The binder covers a surface of the DUF192 domain-containing protein made mostly of loops, with contributions from helix and strand residues.

Target sequence: MARRRWRDGRGTLGVPGGTGARGTTVPLEIAASYRARTRGLLGRTSLDGAMLLSPANSVHTFGMRIPIDVAYLDRRLTVLSVRTMRPGRLGLPRPRARHVLEAEAGAMAGWGVRAGVRVELTANG

Starting nanobody (VHH): QLQLVESGGGLVQAGGSMRLSCAASRNADYLYVGWHRQAPGKQRELVAKILDGRISYADSVKGRFTISRDNTKNTVYLQMNSLKVEDTAVYYCAAAIVGARLAYWGQGTQVTVSS

Predicted complex (target, then binder):
Amino acid sequence: MARRRWRDGRGTLGVPGGTGARGTTVPLEIAASYRARTRGLLGRTSLDGAMLLSPANSVHTFGMRIPIDVAYLDRRLTVLSVRTMRPGRLGLPRPRARHVLEAEAGAMAGWGVRAGVRVELTANG
Amino acid sequence: QLQLVESGGGLVQAGGSMRLSCAASRNADYLYVGWHRQAPGKQRELVAKILDGRISYADSVKGRFTISRDNTKNTVYLQMNSLKVEDTAVYYCAAAIVGARLAYWGQGTQVTVSS
Repeated sequence: MARRRWRDGRGTLGVPGGTGARGTTVPLEIAASYRARTRGLLGRTSLDGAMLLSPANSVHTFGMRIPIDVAYLDRRLTVLSVRTMRPGRLGLPRPRARHVLEAEAGAMAGWGVRAGVRVELTANG
Repeated sequence: QLQLVESGGGLVQAGGSMRLSCAASRNADYLYVGWHRQAPGKQRELVAKILDGRISYADSVKGRFTISRDNTKNTVYLQMNSLKVEDTAVYYCAAAIVGARLAYWGQGTQVTVSS
């Protein structure tokens, strides 16, 4: 079984057992290249859905225009923690984190993304 | 990928001085370089930073600690004078590069101040 290889592009974030009883599906942008991972949401004023930064274990919000939600995922895509970060902040590292999801502030809670939840990430390929 | 390695920690008597170094694995246009510390049972706290060229310090270290950088060596320093027992902690270097979203952290160096 081949290891999943992320590439820059679009995809889907699946959140099990969400408000709709069958889970929630959210548009996903995938930032896997070094260039895309370093850019992230920098300079944006809005995001439709979520952005995946992978691999990543810490982010900062210097130069950001809006507050964001940050979810830290382990290698099995289980949420370790979710934080809302205001602009101009340095994120603490999460040793077990292998991926970071970013979204507009408040969105993670609305989707049911919280510690202990295992999410699905699917690339449109 | 950028790597940060702290050095210079160890045991020192109260009232003494110590200089920490943070060596970066490559040159870059750094937006943020800083020192943070974590004492046993406490949360990690900012000690000193250079953010977009502006230096600032935590109140508890003002007048005693000085942050500086040597761009030719890709190294950030923390000069710590008049050390107190409450300065005992693991000290971590952190950095962020202009135009990038990842935050980088070193593994830490222990500073122990004995009375």

Numbering is sequential along each chain, not by an antibody scheme. All structures and outcomes here are computed predictions, untested by experiment. Each candidate makes one binder mutation in the template, the best design so far.

## Candidate 1

Is A103→T, in CDR3, favourable for binding?

Result: Predicted to be neutral, so the template stays. Both residues pair backbone to backbone with target S58. Threonine trades packing against target V59 for L90 and hydrogen-bonds to the V59 and H60 backbones, without evident benefit.

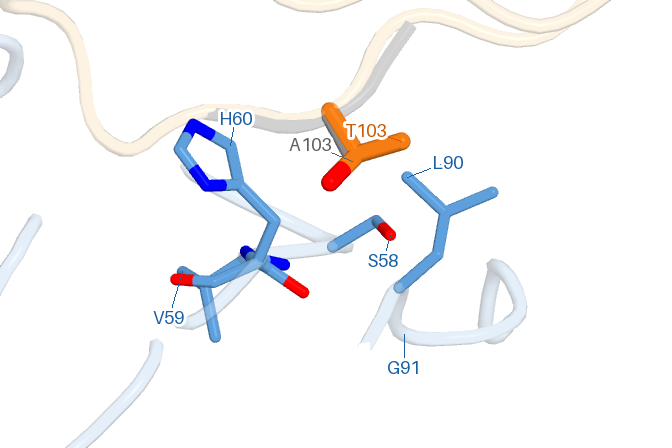
A103→T, with the old side chain gray, the new orange, and target residues including S58, V59 and H60 blue. Each close-up shows one of several predicted models, with close polar atoms joined by dashes; the discussion ignores those that don't recur across predictions.

## Candidate 2

Is R101→Q, in CDR3, a gain or a loss?

Result: A predicted gain, and it becomes the template. Arginine's salt bridge to target E102 becomes a hydrogen bond, and its M64 contact goes. Glutamine keeps the backbone pairing with target T38 and H60, nestles against G40, L42 and V59, and hydrogen-bonds to the L41 backbone. Binder L102 also gains contact with target T38. The shorter amide probably fits this backbone-lined site better.

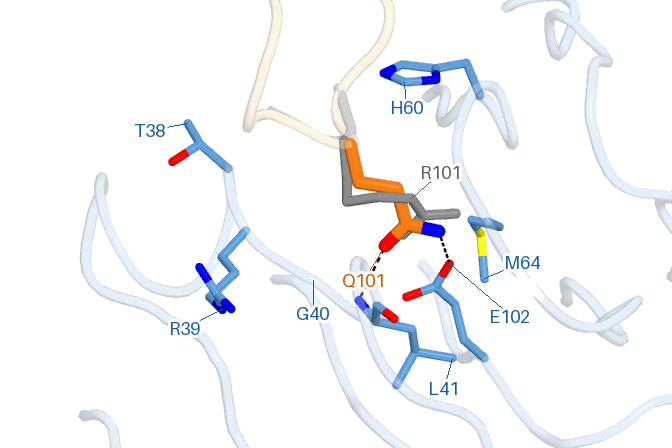
R101→Q among target T38, G40, L41, H60, M64 and E102.

## Candidate 3

Would I regret ordering V33→L, in CDR1?

Result: Not really; predicted binding is about the same, and the template keeps valine. Neither side chain makes lasting contact with the target.

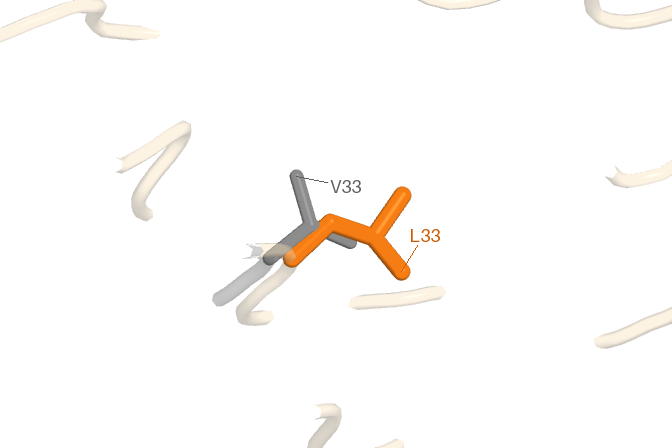
V33→L, with no target residue near enough to show.

## Candidate 4

What is the binding outcome of A100→H, in CDR3?

Result: A predicted improvement, carried forward. Histidine keeps alanine's contact with target T38 and backbone hydrogen bond to H60, and also reaches Y34. Binder Q101 gains contact with target L41. Either the added packing or the polarity could help.

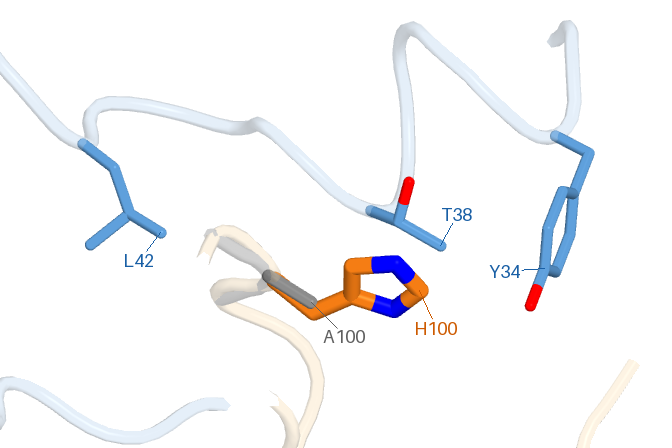
A100→H beside target Y34, T38 and L42.

## Candidate 5

Is G99→T, in CDR3, a favourable change?

Result: No, it is predicted to be unfavourable. Both residues only graze target T38, R39 and L42, and binder W105 even gains a hydrogen bond to target S58. The contacts do not explain the loss; perhaps the loop needs glycine's backbone freedom.

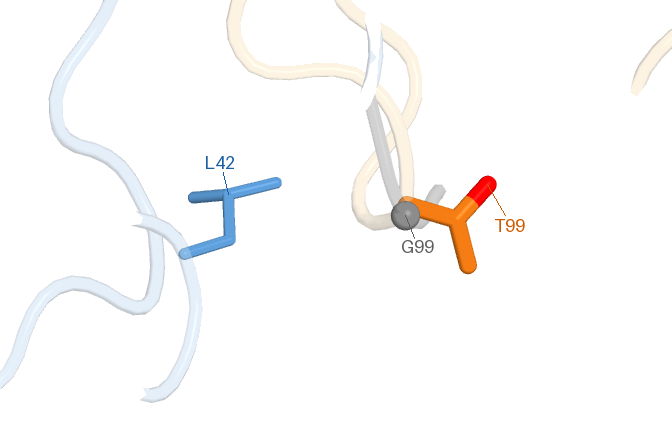
G99→T near target L42.

## Candidate 6

Does Y32→V, in CDR1, bring a gain or a loss?

Result: A computed loss. Tyrosine spans target F62 and L90, whereas valine reaches only F62. Binder R44 also loses contact with target P93. A large ring seems better able to bridge the two hydrophobic side chains.

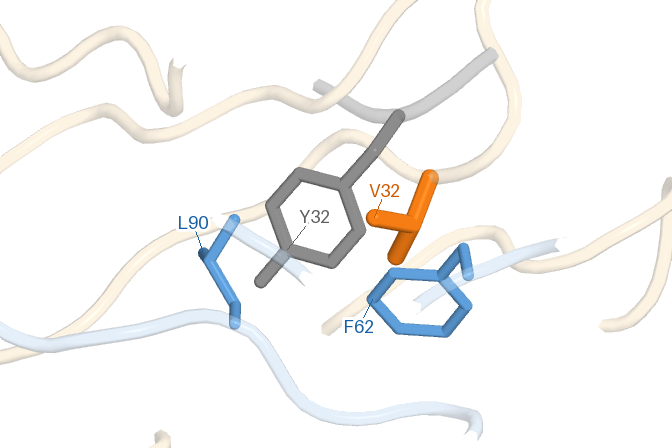
Y32→V with target F62 and L90.

## Candidate 7

Is A103→H a mutation I would regret?

Result: Probably; predicted binding gets much worse. Histidine adds contacts with target H60, L90 and G91 and several hydrogen bonds to the target backbone, but loses alanine's backbone pairing with S58. Threonine keeps that pairing and is tolerated, suggesting that the bulkier ring pushes the backbones apart.

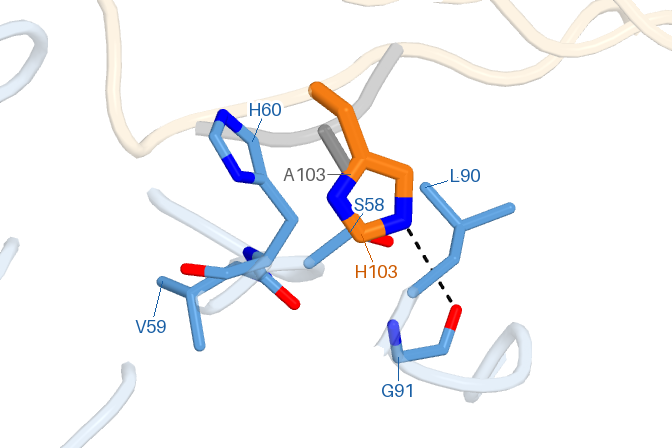
A103→H among target S58, V59, H60, L90 and G91.

## Candidate 8

What does H100→N do to binding?

Result: A modelled improvement, giving a new template. Asparagine gives up target Y34 but retains the T38 contact and the backbone bond to H60. Binder Q101 gains a hydrogen bond to the target H60 backbone and stops packing against L41. A compact polar residue may let its neighbour settle better.

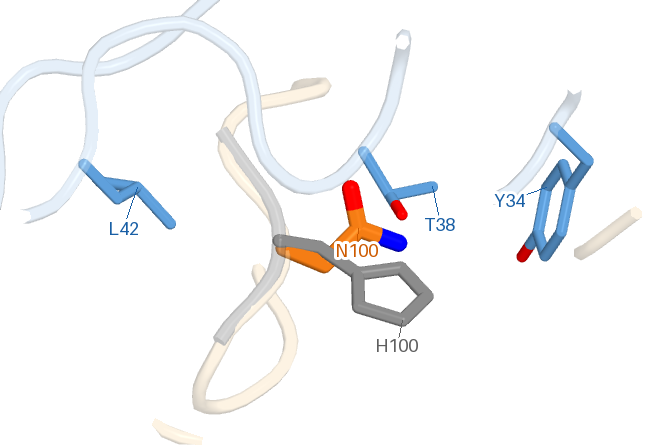
H100→N beside target Y34, T38 and L42.

## Candidate 9

Is A96→N, in CDR3, favourable?

Result: No, the prediction is strongly unfavourable. Alanine rests against target H60 and F62, while asparagine keeps only H60. A small nonpolar methyl group probably suits the space by these rings better than a larger amide.

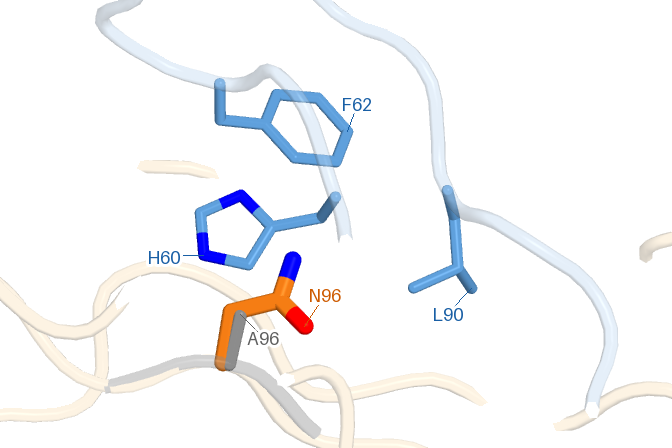
A96→N with target H60, F62 and L90.

## Candidate 10

Is L31→W, in CDR1, a gain or a loss?

Result: Neither in the prediction, so leucine stays. Tryptophan extends the contact from target F62 to L42, H60 and G63. Binder Y104 replaces binder R26 in hydrogen-bonding to target Y34, and binder Q101 loses target V59. These changes may cancel out.

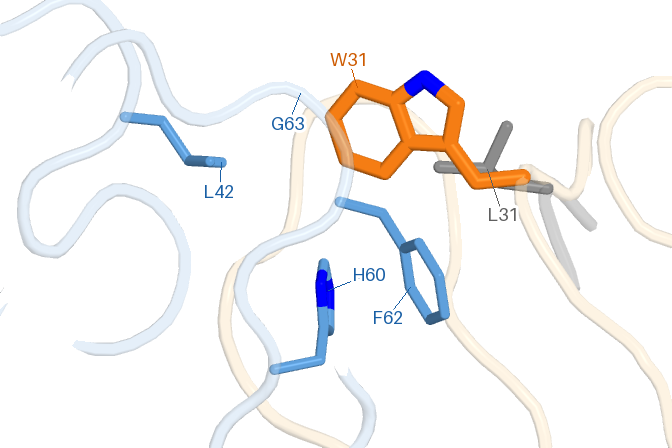
L31→W among target L42, H60, F62 and G63.

## Candidate 11

Would I regret ordering Y104→F, in CDR3?

Result: Probably; binding is expected to weaken. Tyrosine only brushes target Y34 and T38, and without its hydroxyl no persistent contact remains. Such faint contacts leave the reason uncertain.

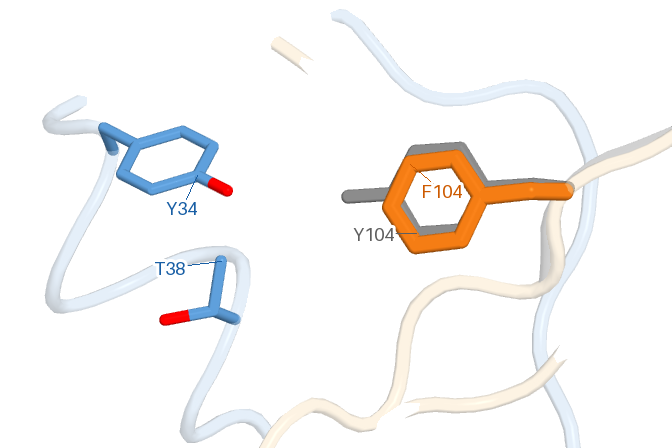
Y104→F near target Y34 and T38.

## Candidate 12

What is the binding outcome of Q101→E?

Result: A predicted reduction. Glutamate has a similar shape and keeps the backbone pairing, but loses glutamine's hydrogen bonds to target E102 and the H60 backbone. Its negative charge now lies close to target E102, where repulsion is likely.

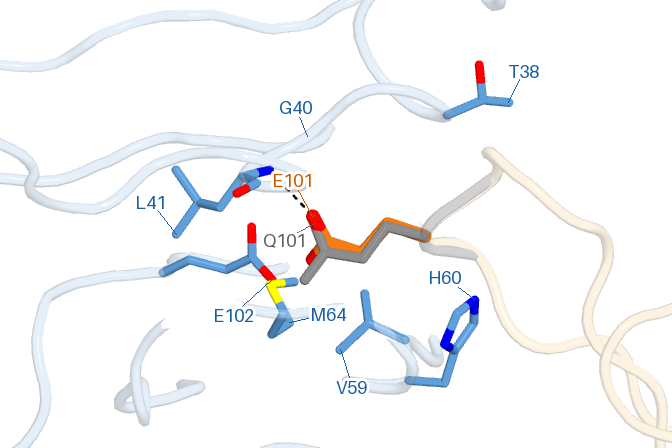
Q101→E among target L41, V59, H60, M64 and E102.

## Candidate 13

Is N100→F a favourable change?

Result: No, it is computed to be highly unfavourable. Phenylalanine keeps the contacts with target T38 and H60 and adds Y34. Histidine makes the same contacts, so they cannot explain so large a drop; a bulky, wholly nonpolar ring may suit the site poorly.

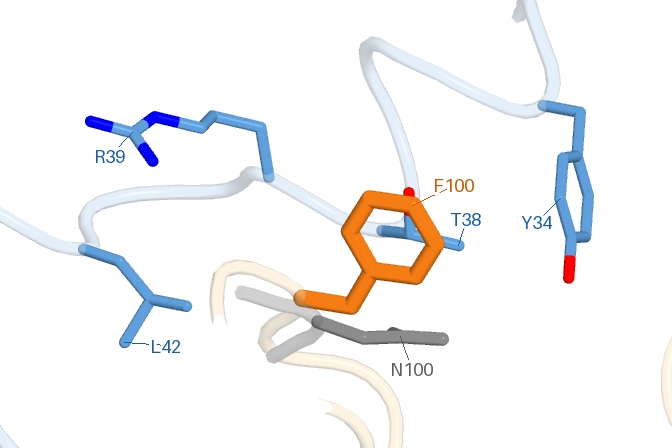
N100→F beside target Y34, T38, R39 and L42.

## Candidate 14

Does Q101→M bring a gain or a loss?

Result: A large predicted loss. Methionine lies against target G40, L41, L42, M64 and E102, but the side-chain hydrogen bonds to L41, H60 and E102 disappear. Covering polar groups without offering them partners is probably costly.

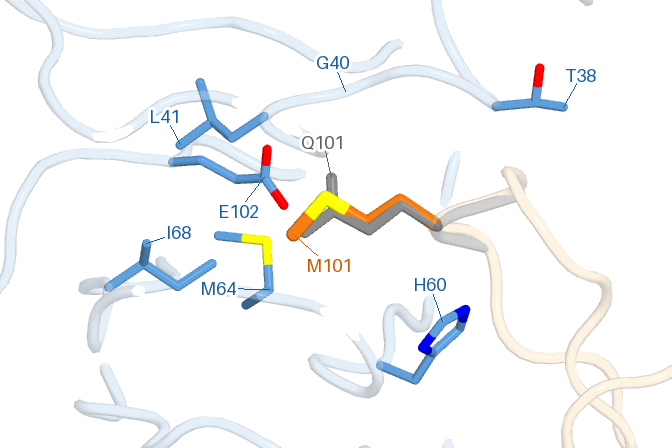
Q101→M among target G40, L41, H60, M64 and E102.

## Candidate 15

Is L102→Y, in CDR3, one I would regret?

Result: Probably; modelled binding gets worse. Tyrosine preserves leucine's packing against target R37 and T38, reaches A56, and hydrogen-bonds to R37 and the P55 backbone. These additions leave the decline unexplained.

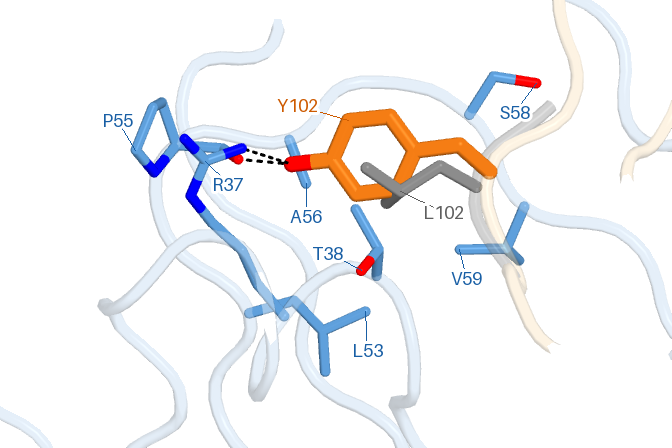
L102→Y with target R37, T38, P55 and A56.

## Candidate 16

What does L31→V do to binding?

Result: No meaningful shift is predicted, and the template stands. Valine touches target F62 as leucine and tryptophan do, suggesting that hydrophobic side chains of quite different sizes serve here.

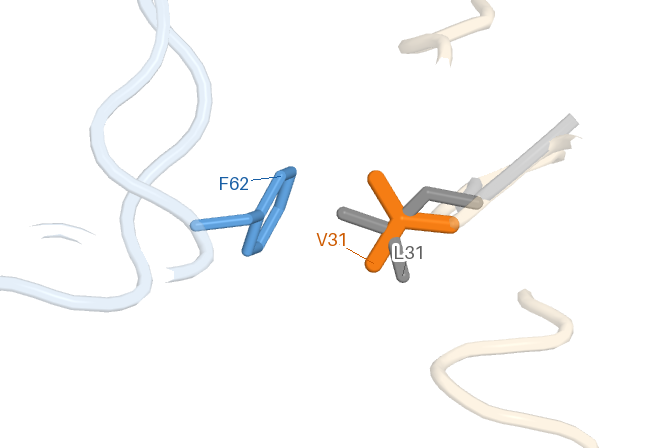
L31→V beside target F62.

## Candidate 17

Is N100→G favourable for binding?

Result: No, it is modelled as unfavourable. The backbone bond to target H60 survives, but the T38 contact goes, and binder Q101 loses target V59. Removing the side chain probably costs packing and loosens the loop.

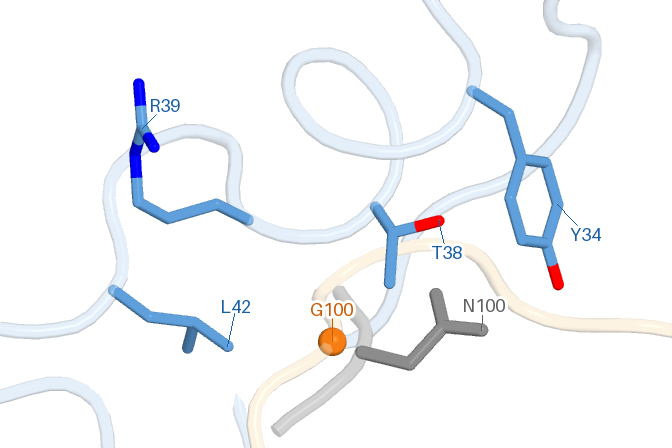
N100→G near target Y34, T38, R39 and L42.

## Candidate 18

Is N100→Q a gain or a loss?

Result: A predicted loss. Glutamine retains the contacts with target T38 and H60 and adds a hydrogen bond to Y34. The contacts offer no clear cause, though a longer, more flexible side chain may cost more to hold still.

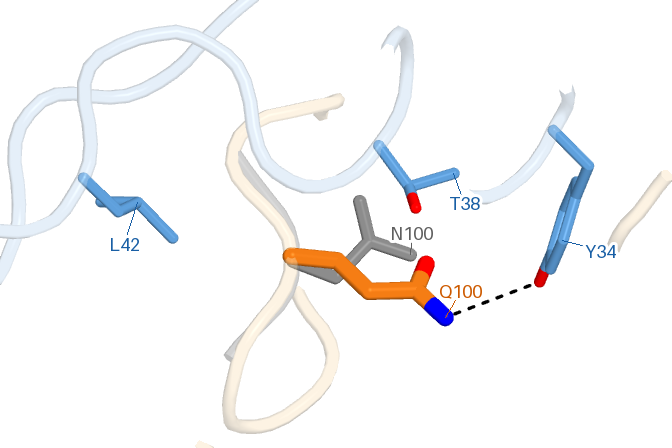
N100→Q beside target Y34, T38 and L42.

## What the target wants

The best design is candidate 8, carrying A100→N + R101→Q relative to the start. It is predicted to be a far better binder than the starting nanobody, with a confidently modelled interface.

Final sequence: QLQLVESGGGLVQAGGSMRLSCAASRNADYLYVGWHRQAPGKQRELVAKILDGRISYADSVKGRFTISRDNTKNTVYLQMNSLKVEDTAVYYCAAAIVGNQLAYWGQGTQVTVSS

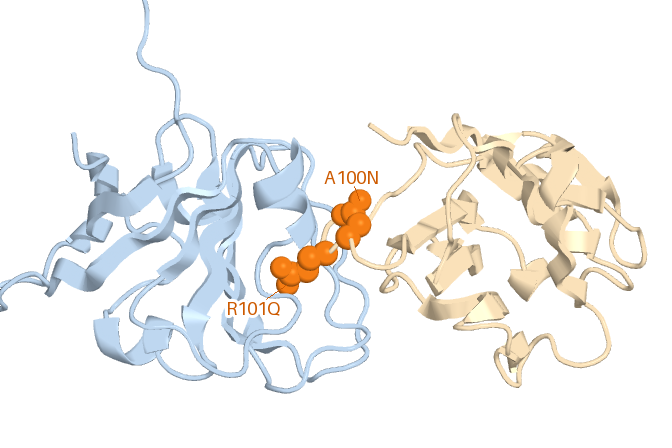
The final complex, with the target pale blue, the binder pale orange and the side chains from A100→N + R101→Q as orange spheres.

The predictions favour a CDR3 that bonds through its backbone: binder position 100 to target H60, 101 to target T38 and H60, and 103 to target S58. At binder 101 they prefer glutamine, whose neutral amide bonds to both target E102 and the nearby backbone. At 100 they prefer compact, polar asparagine. Binder positions 96 and 103 fare best small, with alanine at both or threonine at 103, and G99, L102 and Y104 each beat the one alternative tried.

Around this core, binder Y32 bridges target F62 and L90, while position 31 accepts several hydrophobic sizes against F62. Binder L51 also meets target F62, R26 bonds to target Y34, and framework H36, R44 and W105 cover the target's L90 to P93 loop, though these five positions are untested.

The predictions argue against a negative or nonpolar side chain at binder 101, phenylalanine, glycine or glutamine at 100, a bulky ring at 103, a larger polar residue at 96 and a short one at 32. They do not reliably reward extra contacts, particularly when existing hydrogen bonds are given up in exchange.